The target is a thioredoxin domain-containing protein from Polynucleobacter.

Target sequence: MKKLLLLISLMCIFIQSGLAQNNSIKNYQKGDWKAVTKPYVGQAVVIHFWGVTCAPCAKEMPQWGKFLAQNKNAKVIFIQVDDVSPDSASKMMSSGGLAGANAYTLASPFDDALRYEIDAKWRGETPMTLLIDKNGKVIRKTGTMDFDKLKQWYLVST

Starting minibinder sequence: PRSRLARLALEFYEENKAYLEEYRRADAEDDFEAADATQEEINRRRDAYFARGGLSDDYEFKQRQQFSQYFFNIDFDPSALRAAA

Folding the sequences together gives this model.
């Protein structure tokens, strides 16, 4: 009986851990930019800034999911920037086919200093996407994405 | 139905039409240097426009978020903006 109770307890822990892994959205704090981008030095990476309360962001989200499904090697980081619950951000990403994507939510105020560390010219418009090629050249795309052009950029930038 | 934000966006569009049209040309042609430079000029003009209106920092931030929806989105249509204003 003691071994059976231990096995049931281990199964419960295992089930809880599995459920938590479906929603691994990380916190982004002011000062984190270097840590977030450093693993991708020498590679093409796409960094997409969006918000739950941003209507064109919400409309576009399924196209991001489709892009990643069709381009499995693409390195895309999603950073949600409006002040909503993490559950709201996670649900919107999941509904767009982005469950388990490389994602962050802000754990710091969305202020001038935070935007400046990311891109000095960014005034907080969303959606906003940084396209960083393997040589570190940055293209800022403000507004919704042309996903055919994104695919072309990614193919030549890797 | 009319929207105050759409009226402000239409006024800004008409005052800055040449810059907004250049941005869309540059973006459509993948002229990233021109698109970036033109967007910076549009942003300076938007900030000045909001300052003339005496808008609060919180309201101005929400207006900036919504202005990208009128100008920088792939489906931007001036006719729809005029209808909403």
């Amino acid at each position: 009986m003691k071994k059976l109770l231990l096995l049931i307890s281990l199964m419960c822990i295992f089930i809880q851990s599995g459920l938590a892994q479906n929603n691994s959205i990380k916190n982004y704090q002011k000062g984190d930019w270097k840590a977030v981008t450093k693993p991708y030095v020498g590679q093409a990476v796409v960094i997409h800034f969006w918000g739950v309360t941003c209507a064109p962001c919400a409309k576009e989200m399924p196209q991001w999911g489709k892009f990643l499904a069709q381009n499995k090697n693409a390195k895309v980081i999603f950073i949600q920037v409006d002040d909503v619950s993490p559950d709201s951000a996670s649900k919107m990403m999941s509904s767009g086919g982005l469950a388990g994507a490389n994602a962050y939510t802000l754990a710091s105020p969305f202020d001038d200093a935070l935007r400046y560390e990311i891109d000095a010219k960014w005034r907080g418009e969303t959606p906003m996407t940084l396209l960083i090629d393997k040589n570190g050249k940055v293209i800022r795309k403000t507004g919704t994405m042309d996903f055919d052009k994104l695919k072309q950029w990614y193919l030549v930038s890797t | 139905p009319r929207s105050r934000l759409a009226r402000l966006a239409l006024e800004f569009y008409e005052e800055n039409k040449a810059y907004l049209e250049e941005y869309r040309r540059a973006d459509a042609e993948d002229d990233f240097e021109a698109a970036d430079a033109t967007q910076e000029e549009i942003n300076r003009r938007r900030d000045a426009y909001f300052a003339r209106g005496g808008l609060s920092d919180d309201y101005e931030f929400k207006q900036r978020q919504q202005f990208s929806q009128y100008f920088f989105n792939i489906d931007f249509d001036p006719s729809a903006l005029r209808a909403a204003a």

All structures and effects described here are model-based predictions, untested by experiment.

Should Phe32Trp go into the affinity-maturation round? Phe32, in the binder's second helix, rests against the target's Ile139. Yes; it is predicted to boost binding, and this variant becomes the running best. Tryptophan keeps the same partner, and its larger ring probably covers more hydrophobic surface.

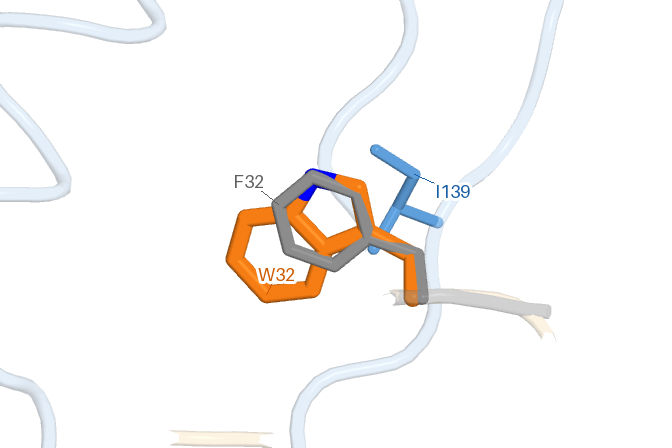
Phe32Trp beside target Ile139, with the old side chain gray, the new one orange and target residues blue. Here and below, any dashes link polar atoms that lie close in one sampled model; the description keeps to bonds found in a majority of the models.

What would you expect Ala28Gly to do to binding, if anything? Ala28, in the binder's first helix, hydrogen-bonds through its backbone to target Lys149. Probably nothing, the prediction says, so the running best stands. Glycine keeps that bond, which needs no side chain.

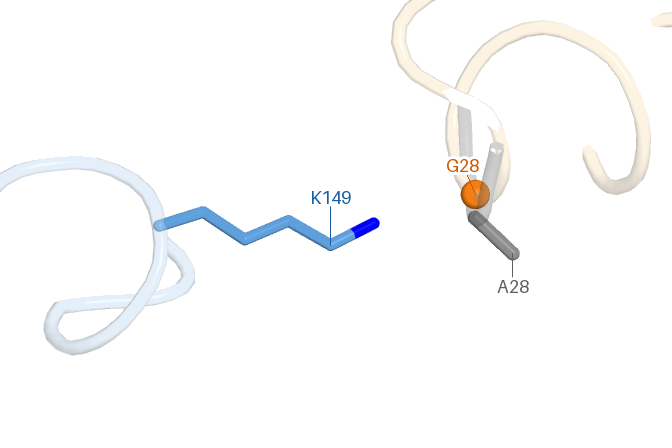
Ala28Gly beside target Lys149.

Suppose we could order the Phe61Lys variant: is it predicted to bind better or worse than the running best? Phe61, in the binder's third helix, lies against target Phe110 and Gly124. Much worse, so we leave it. Lysine finds no lasting partner, and binder Gln65 loses its hydrogen bonds to the target's Gly124 and Thr126 backbone. A flexible, charged chain seems a poor substitute for a ring beside Phe110.

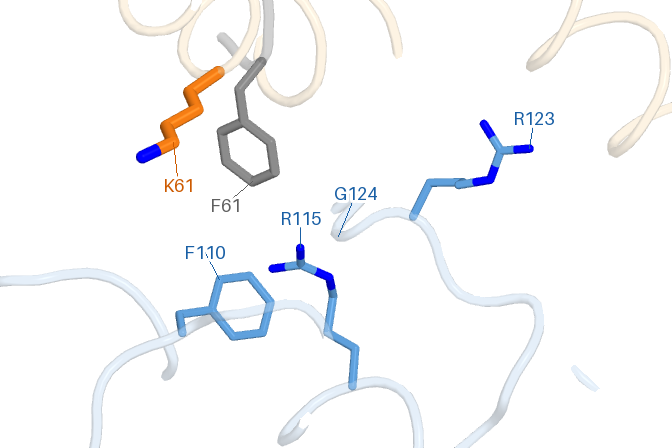
Phe61Lys with target Phe110, Arg115, Arg123 and Gly124.

Hypothetically, would Asp36Leu with Phe72Leu make this binder worse or better? Asp36, in the second helix, forms salt bridges with target Lys121 and Arg140, while Phe72, in the third, leans on target Thr142. Far worse, by prediction, and the pair is dropped. The complex cannot be modelled reliably, so there are no new contacts to read. The lost charge, the lost ring or both could be responsible.

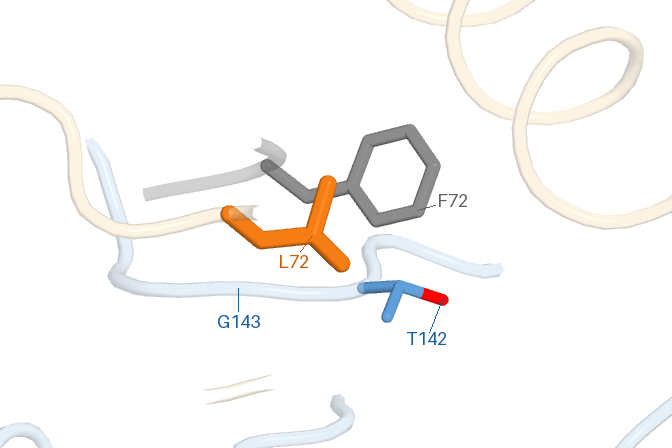
Phe72Leu near target Thr142 and Gly143.

Should Trp32Met go forward? The binder's Trp32 sits against target Ile139. No; it is predicted to undermine binding. Methionine still reaches Ile139, but binder Glu40 loses its contacts with target Lys121 and Arg140. With phenylalanine also trailing tryptophan, this position seems to favor a broad, rigid ring.

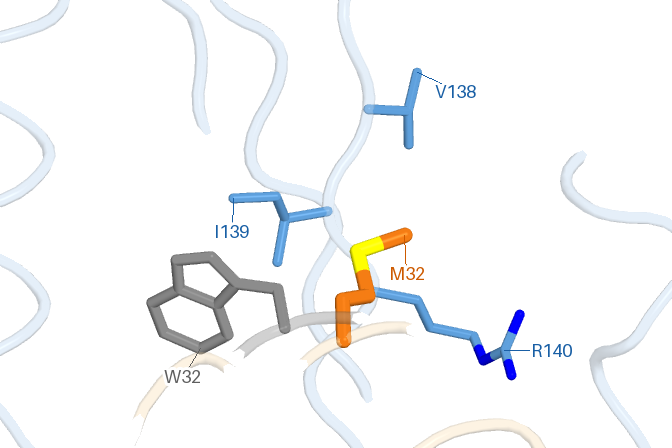
Trp32Met with target Val138, Ile139 and Arg140.

What would you expect from Asp36Lys with Glu40Asp? Both sit in the binder's second helix: Asp36 pairs with target Lys121 and Arg140, and Glu40 touches Lys121 and pairs with Arg123 and Arg140. Probably much weaker binding, the prediction says, and neither is kept. No trustworthy arrangement of the complex emerges. Putting lysine among positive charges is the natural suspect, although this variant cannot separate the mutations.

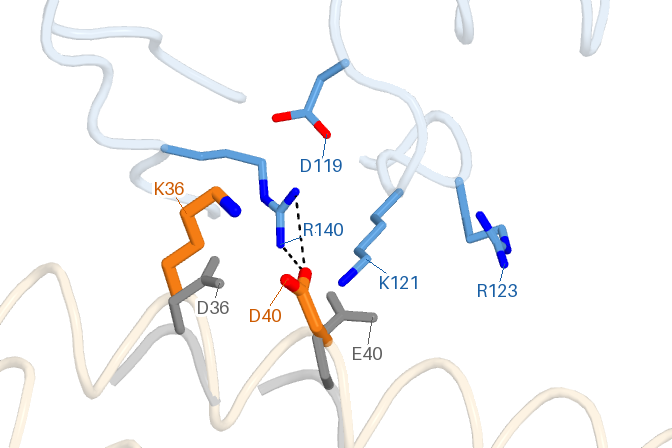
Asp36Lys and Glu40Asp with target Asp119, Lys121, Arg123 and Arg140.

Is a variant with Phe61Tyr and Gln65Tyr predicted to bind better or worse than the running best? Binder Phe61 contacts target Phe110 and Gly124, while Gln65 lies along target Glu125 and hydrogen-bonds to the backbone of Gly124 and Thr126. Much worse, so we pass. Tyr61 keeps only Phe110, and Tyr65 merely grazes the loop. Tyrosine probably cannot reproduce the bonds of glutamine's amide, though the added hydroxyl at 61 may cost something too.

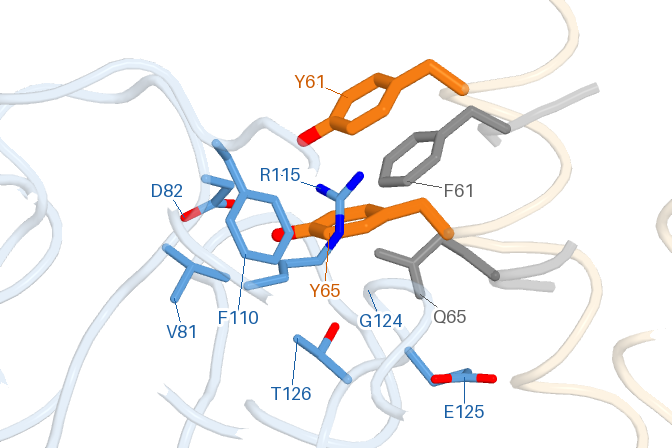
Phe61Tyr and Gln65Tyr with target Phe110, Gly124, Glu125 and Thr126.

Would Ala28Ser with Asp30Gly make this binder worse or better? Both binder residues meet target Lys149, Ala28 through its backbone and Asp30, in the following loop, through packing and a salt bridge. Far better, by prediction, and this is the new running best. Both new residues only brush Lys149, but binder Trp32 leaves target Ile139 for Leu131 and Lys141, and binder Tyr23 gains a hydrogen bond to the target's Thr142 backbone. Perhaps a more flexible loop lets the tryptophan settle in, though neither mutation can be credited alone.

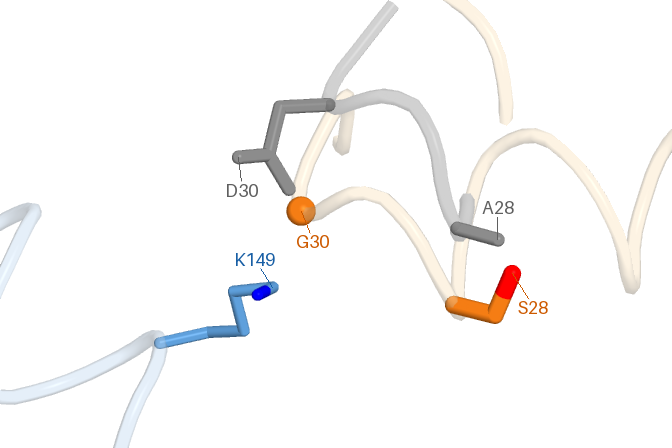
Ala28Ser and Asp30Gly beside target Lys149.

Should Phe61Ile with Asn73Phe go into the round? Binder Phe61 rests on target Phe110, while Asn73, just past the third helix, touches target Pro56 and Thr144 and hydrogen-bonds to the latter's backbone. No; the pair is predicted to undermine binding severely. Ile61 loses Phe110, and Phe73 keeps only Pro56. Giving up an aromatic contact and a backbone hydrogen bond plausibly explains it, in unknown proportions.

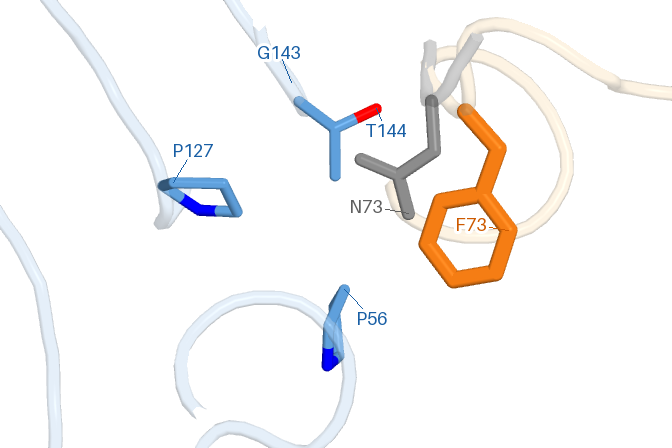
Asn73Phe with target Pro56, Pro127, Gly143 and Thr144.

What would Glu29Leu with Asp36Glu do to binding, if anything? Binder Glu29, in the first helix, only skims target Lys149, while Asp36 pairs with target Lys121 and Arg140. Probably nothing, by prediction, and the running best stays. Leu29 remains peripheral. Glu36 gives up Lys121 but keeps the Arg140 salt bridge and hydrogen-bonds to that residue's backbone, which may be an even trade.

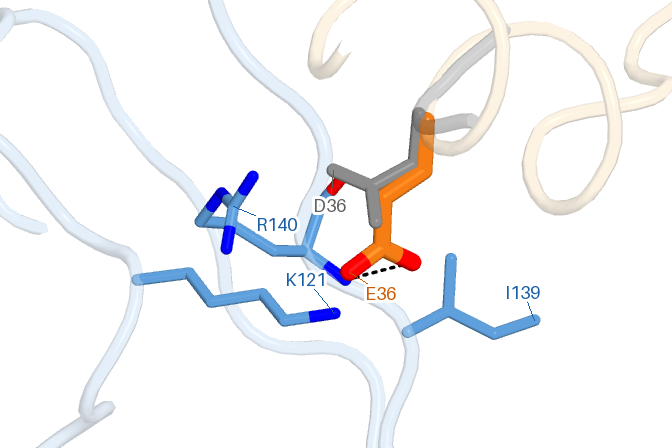
Asp36Glu with target Lys121, Ile139 and Arg140.

If we ordered Gly30Val with Gln39Tyr, should we expect better or worse binding? Binder Gly30 hardly reaches target Lys149, while Gln39, in the second helix, touches and hydrogen-bonds to target Thr142. Much worse is the prediction, so we decline. Val30 now contacts Lys149, and Tyr39 meets Arg140 and Thr142 and hydrogen-bonds to Glu125. Yet binder Trp32 loses target Leu150, and Asp36 loses Lys121. A stiffer loop or a bulky ring may be displacing the helix.

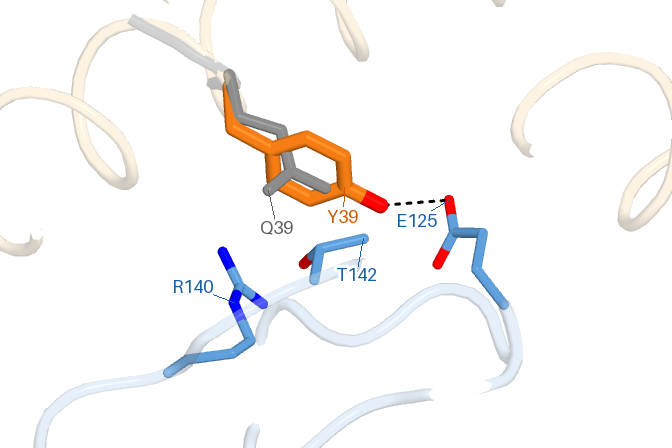
Gln39Tyr with target Glu125, Arg140 and Thr142.

Hypothetically, would Gln39Glu with Glu40Asp make this binder worse or better? Its Gln39 hydrogen-bonds to target Thr142, while Glu40 touches target Lys121 and pairs with Arg140. Better, by prediction, and both enter the running best. Glu39 keeps the Thr142 bond and adds a salt bridge to Arg140, while Asp40 pairs with both Lys121 and Arg140. Together they seem to match this positive patch more closely, which also strengthens our suspicion of Asp36Lys in the earlier pair.

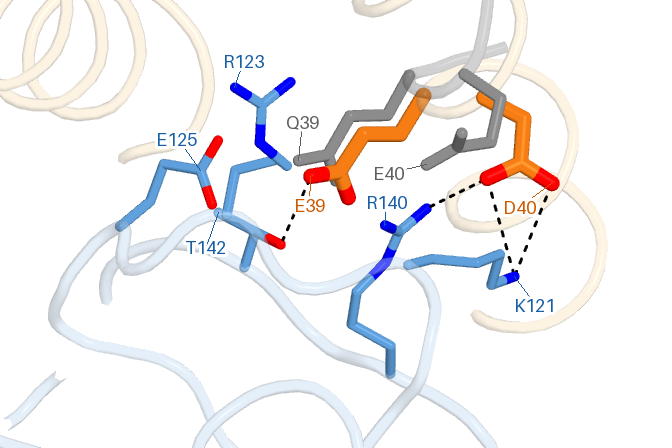
Gln39Glu and Glu40Asp with target Lys121, Arg123, Glu125, Arg140 and Thr142.

Should Glu29Ala with Asn43His go forward? Binder Glu29 is only loosely near target Lys149, as is Asn43, in the second helix, near target Glu125 and Arg140. No; the pair is predicted to weaken binding. Ala29 stays marginal and His43 gains a hydrogen bond to Glu125, but binder Asp36 and Phe72 lose backbone hydrogen bonds with the target's Arg140 and Lys141. The new bond may come at the expense of the fit along that strand.

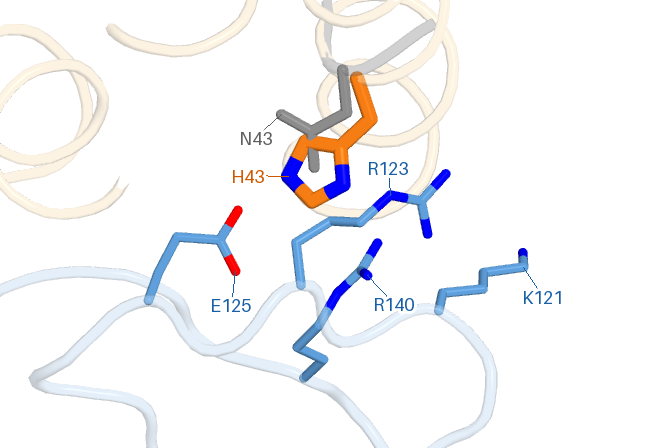
Asn43His with target Lys121, Arg123, Glu125 and Arg140.

What would you expect of Ala6Leu with Asp36Ala? Binder Ala6, in the first helix, has no regular target partner, while Asp36 pairs with target Lys121 and Arg140 and hydrogen-bonds to the Arg140 backbone. Probably much weaker binding, the model says, and the pair is set aside. Leu6 makes no lasting contact either, and Ala36 retains only its own backbone's bond to Arg140. The lost salt bridges look like an explanation, but this variant cannot establish that.

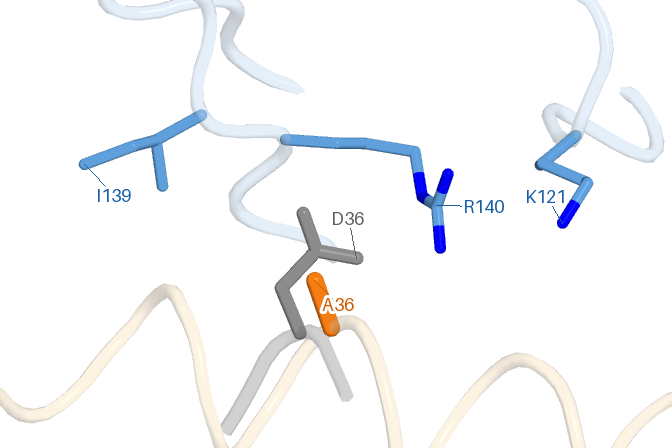
Asp36Ala with target Lys121, Ile139 and Arg140.

Is Asp36Ala alone predicted to bind better or worse than the running best? It removes the same binder acid from target Lys121 and Arg140. Neither; it is about the same, and Asp36 stays. Ala36 again keeps only the backbone bond, so neighboring Glu39 and Asp40 may supply enough charge. The previous loss therefore points to Ala6Leu, alone or in combination, perhaps through disturbed packing within the binder.

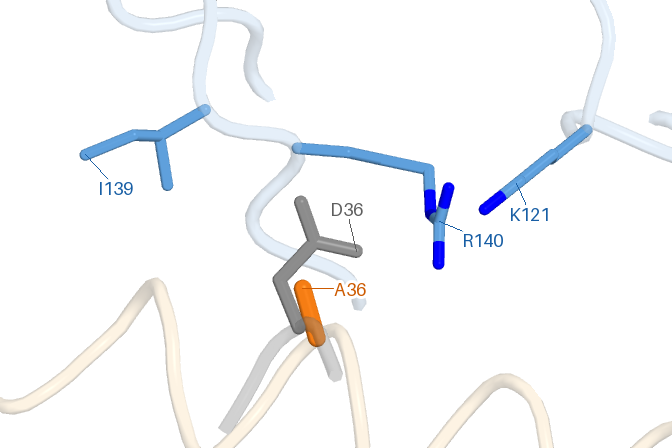
Asp36Ala alone, with target Lys121, Ile139 and Arg140.

Would Glu33Phe with Asp36Ile make this binder worse or better? In its second helix, Glu33 forms a salt bridge with target Lys137, and Asp36 with Lys121 and Arg140. Far worse, by prediction, so neither is kept. Phe33 lies against Lys137 and Ile139, Ile36 against Ile139 and Arg140, and binder Trp32 slips from target Met145 and Leu150 toward Ile139. Since alanine is tolerated at 36, the likelier causes are added bulk or the lost Lys137 salt bridge.

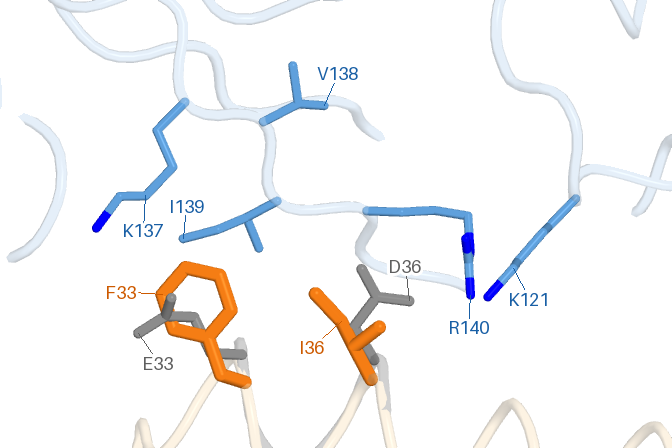
Glu33Phe and Asp36Ile with target Lys121, Lys137, Ile139 and Arg140.

Should Arg64Ile go into the round? Arg64, in the binder's third helix, lies against target Arg123, bringing like charges together. It is optional; predicted binding seems unaffected, and the running best keeps arginine. Isoleucine removes the repulsion and contacts Arg123 and Glu125, but binder Phe72 loses its backbone bond to target Lys141. The effects may cancel, or the repulsion may matter little.

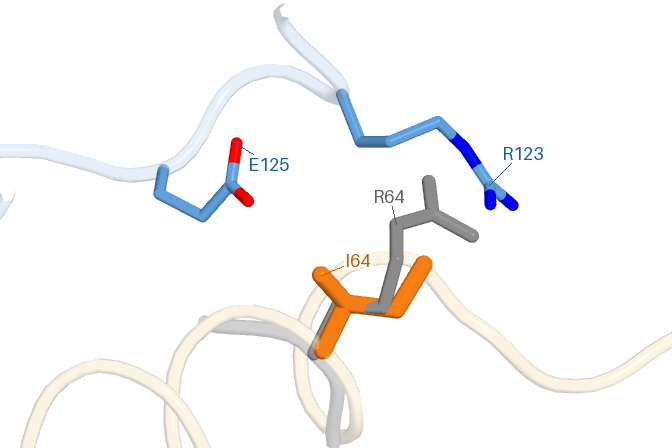
Arg64Ile with target Arg123 and Glu125.

What would Glu14Arg with Phe67Thr do to binding, if anything? Neither binder residue holds a persistent contact with the target. Probably weaken it greatly, the prediction says, and the pair is dropped. The new residues find no partners either, yet binder Asp36 loses its salt bridge to target Lys121, and Gln65 a hydrogen bond to Thr126. The contacts do not explain why; removing Phe67's ring might loosen the binder's own fold.

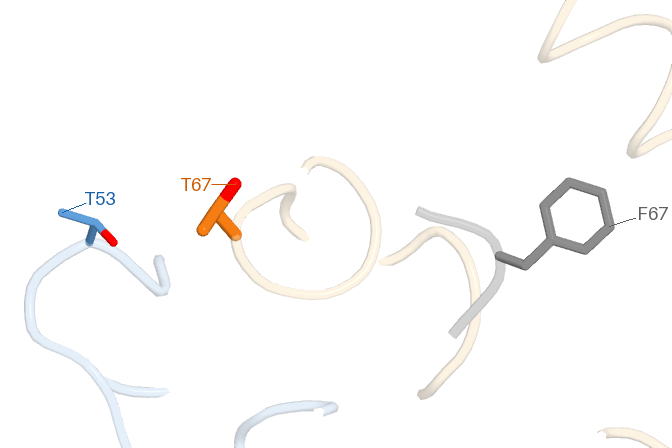
Phe67Thr near target Thr53, with the old binder laid onto the new pose.

The overall best design carries Ala28Ser, Asp30Gly, Phe32Trp, Gln39Glu and Glu40Asp. It is predicted to bind far better than the start, with a confidently modelled interface.

Final sequence: PRSRLARLALEFYEENKAYLEEYRRADSEGDWEAADATEDEINRRRDAYFARGGLSDDYEFKQRQQFSQYFFNIDFDPSALRAAA

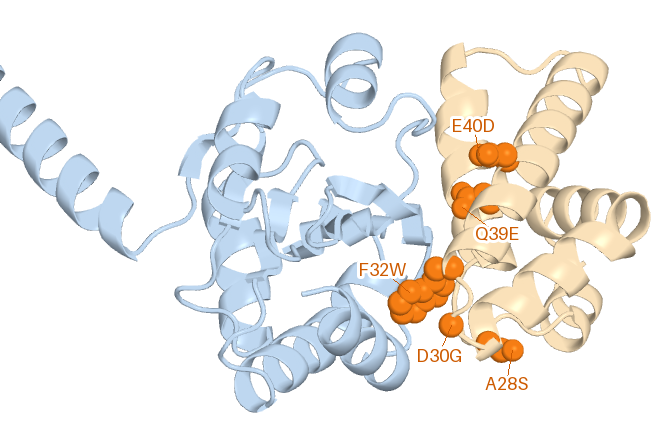
The final complex, with the target pale blue, the binder pale orange and side chains that differ from the start as orange spheres.

So what does this target want from a binder? The predictions favor tryptophan at binder position 32, nestled among the target's Leu131, Lys141, Met145, Lys149, Leu150 and Trp153, with Ser28 and Gly30 just before it. They favor acids along the second helix: Glu39 and Asp40 facing target Arg140 and Lys121, with Glu33 meeting Lys137 and Asp47 meeting Arg123. Position 36 tolerates aspartate, glutamate or alanine.

Further along the binder, they favor keeping Phe61 against target Phe110, Gln65 bonded to Thr126, Phe72 against Thr142 and Asn73 bonded to the Thr144 backbone, although of these only Phe61 is varied alone. They discourage lysine at 61, methionine at 32 and combinations that put positive charge or hydrophobic bulk into the acidic stretch. They also counsel care with residues away from the interface, where changes can accompany large predicted losses.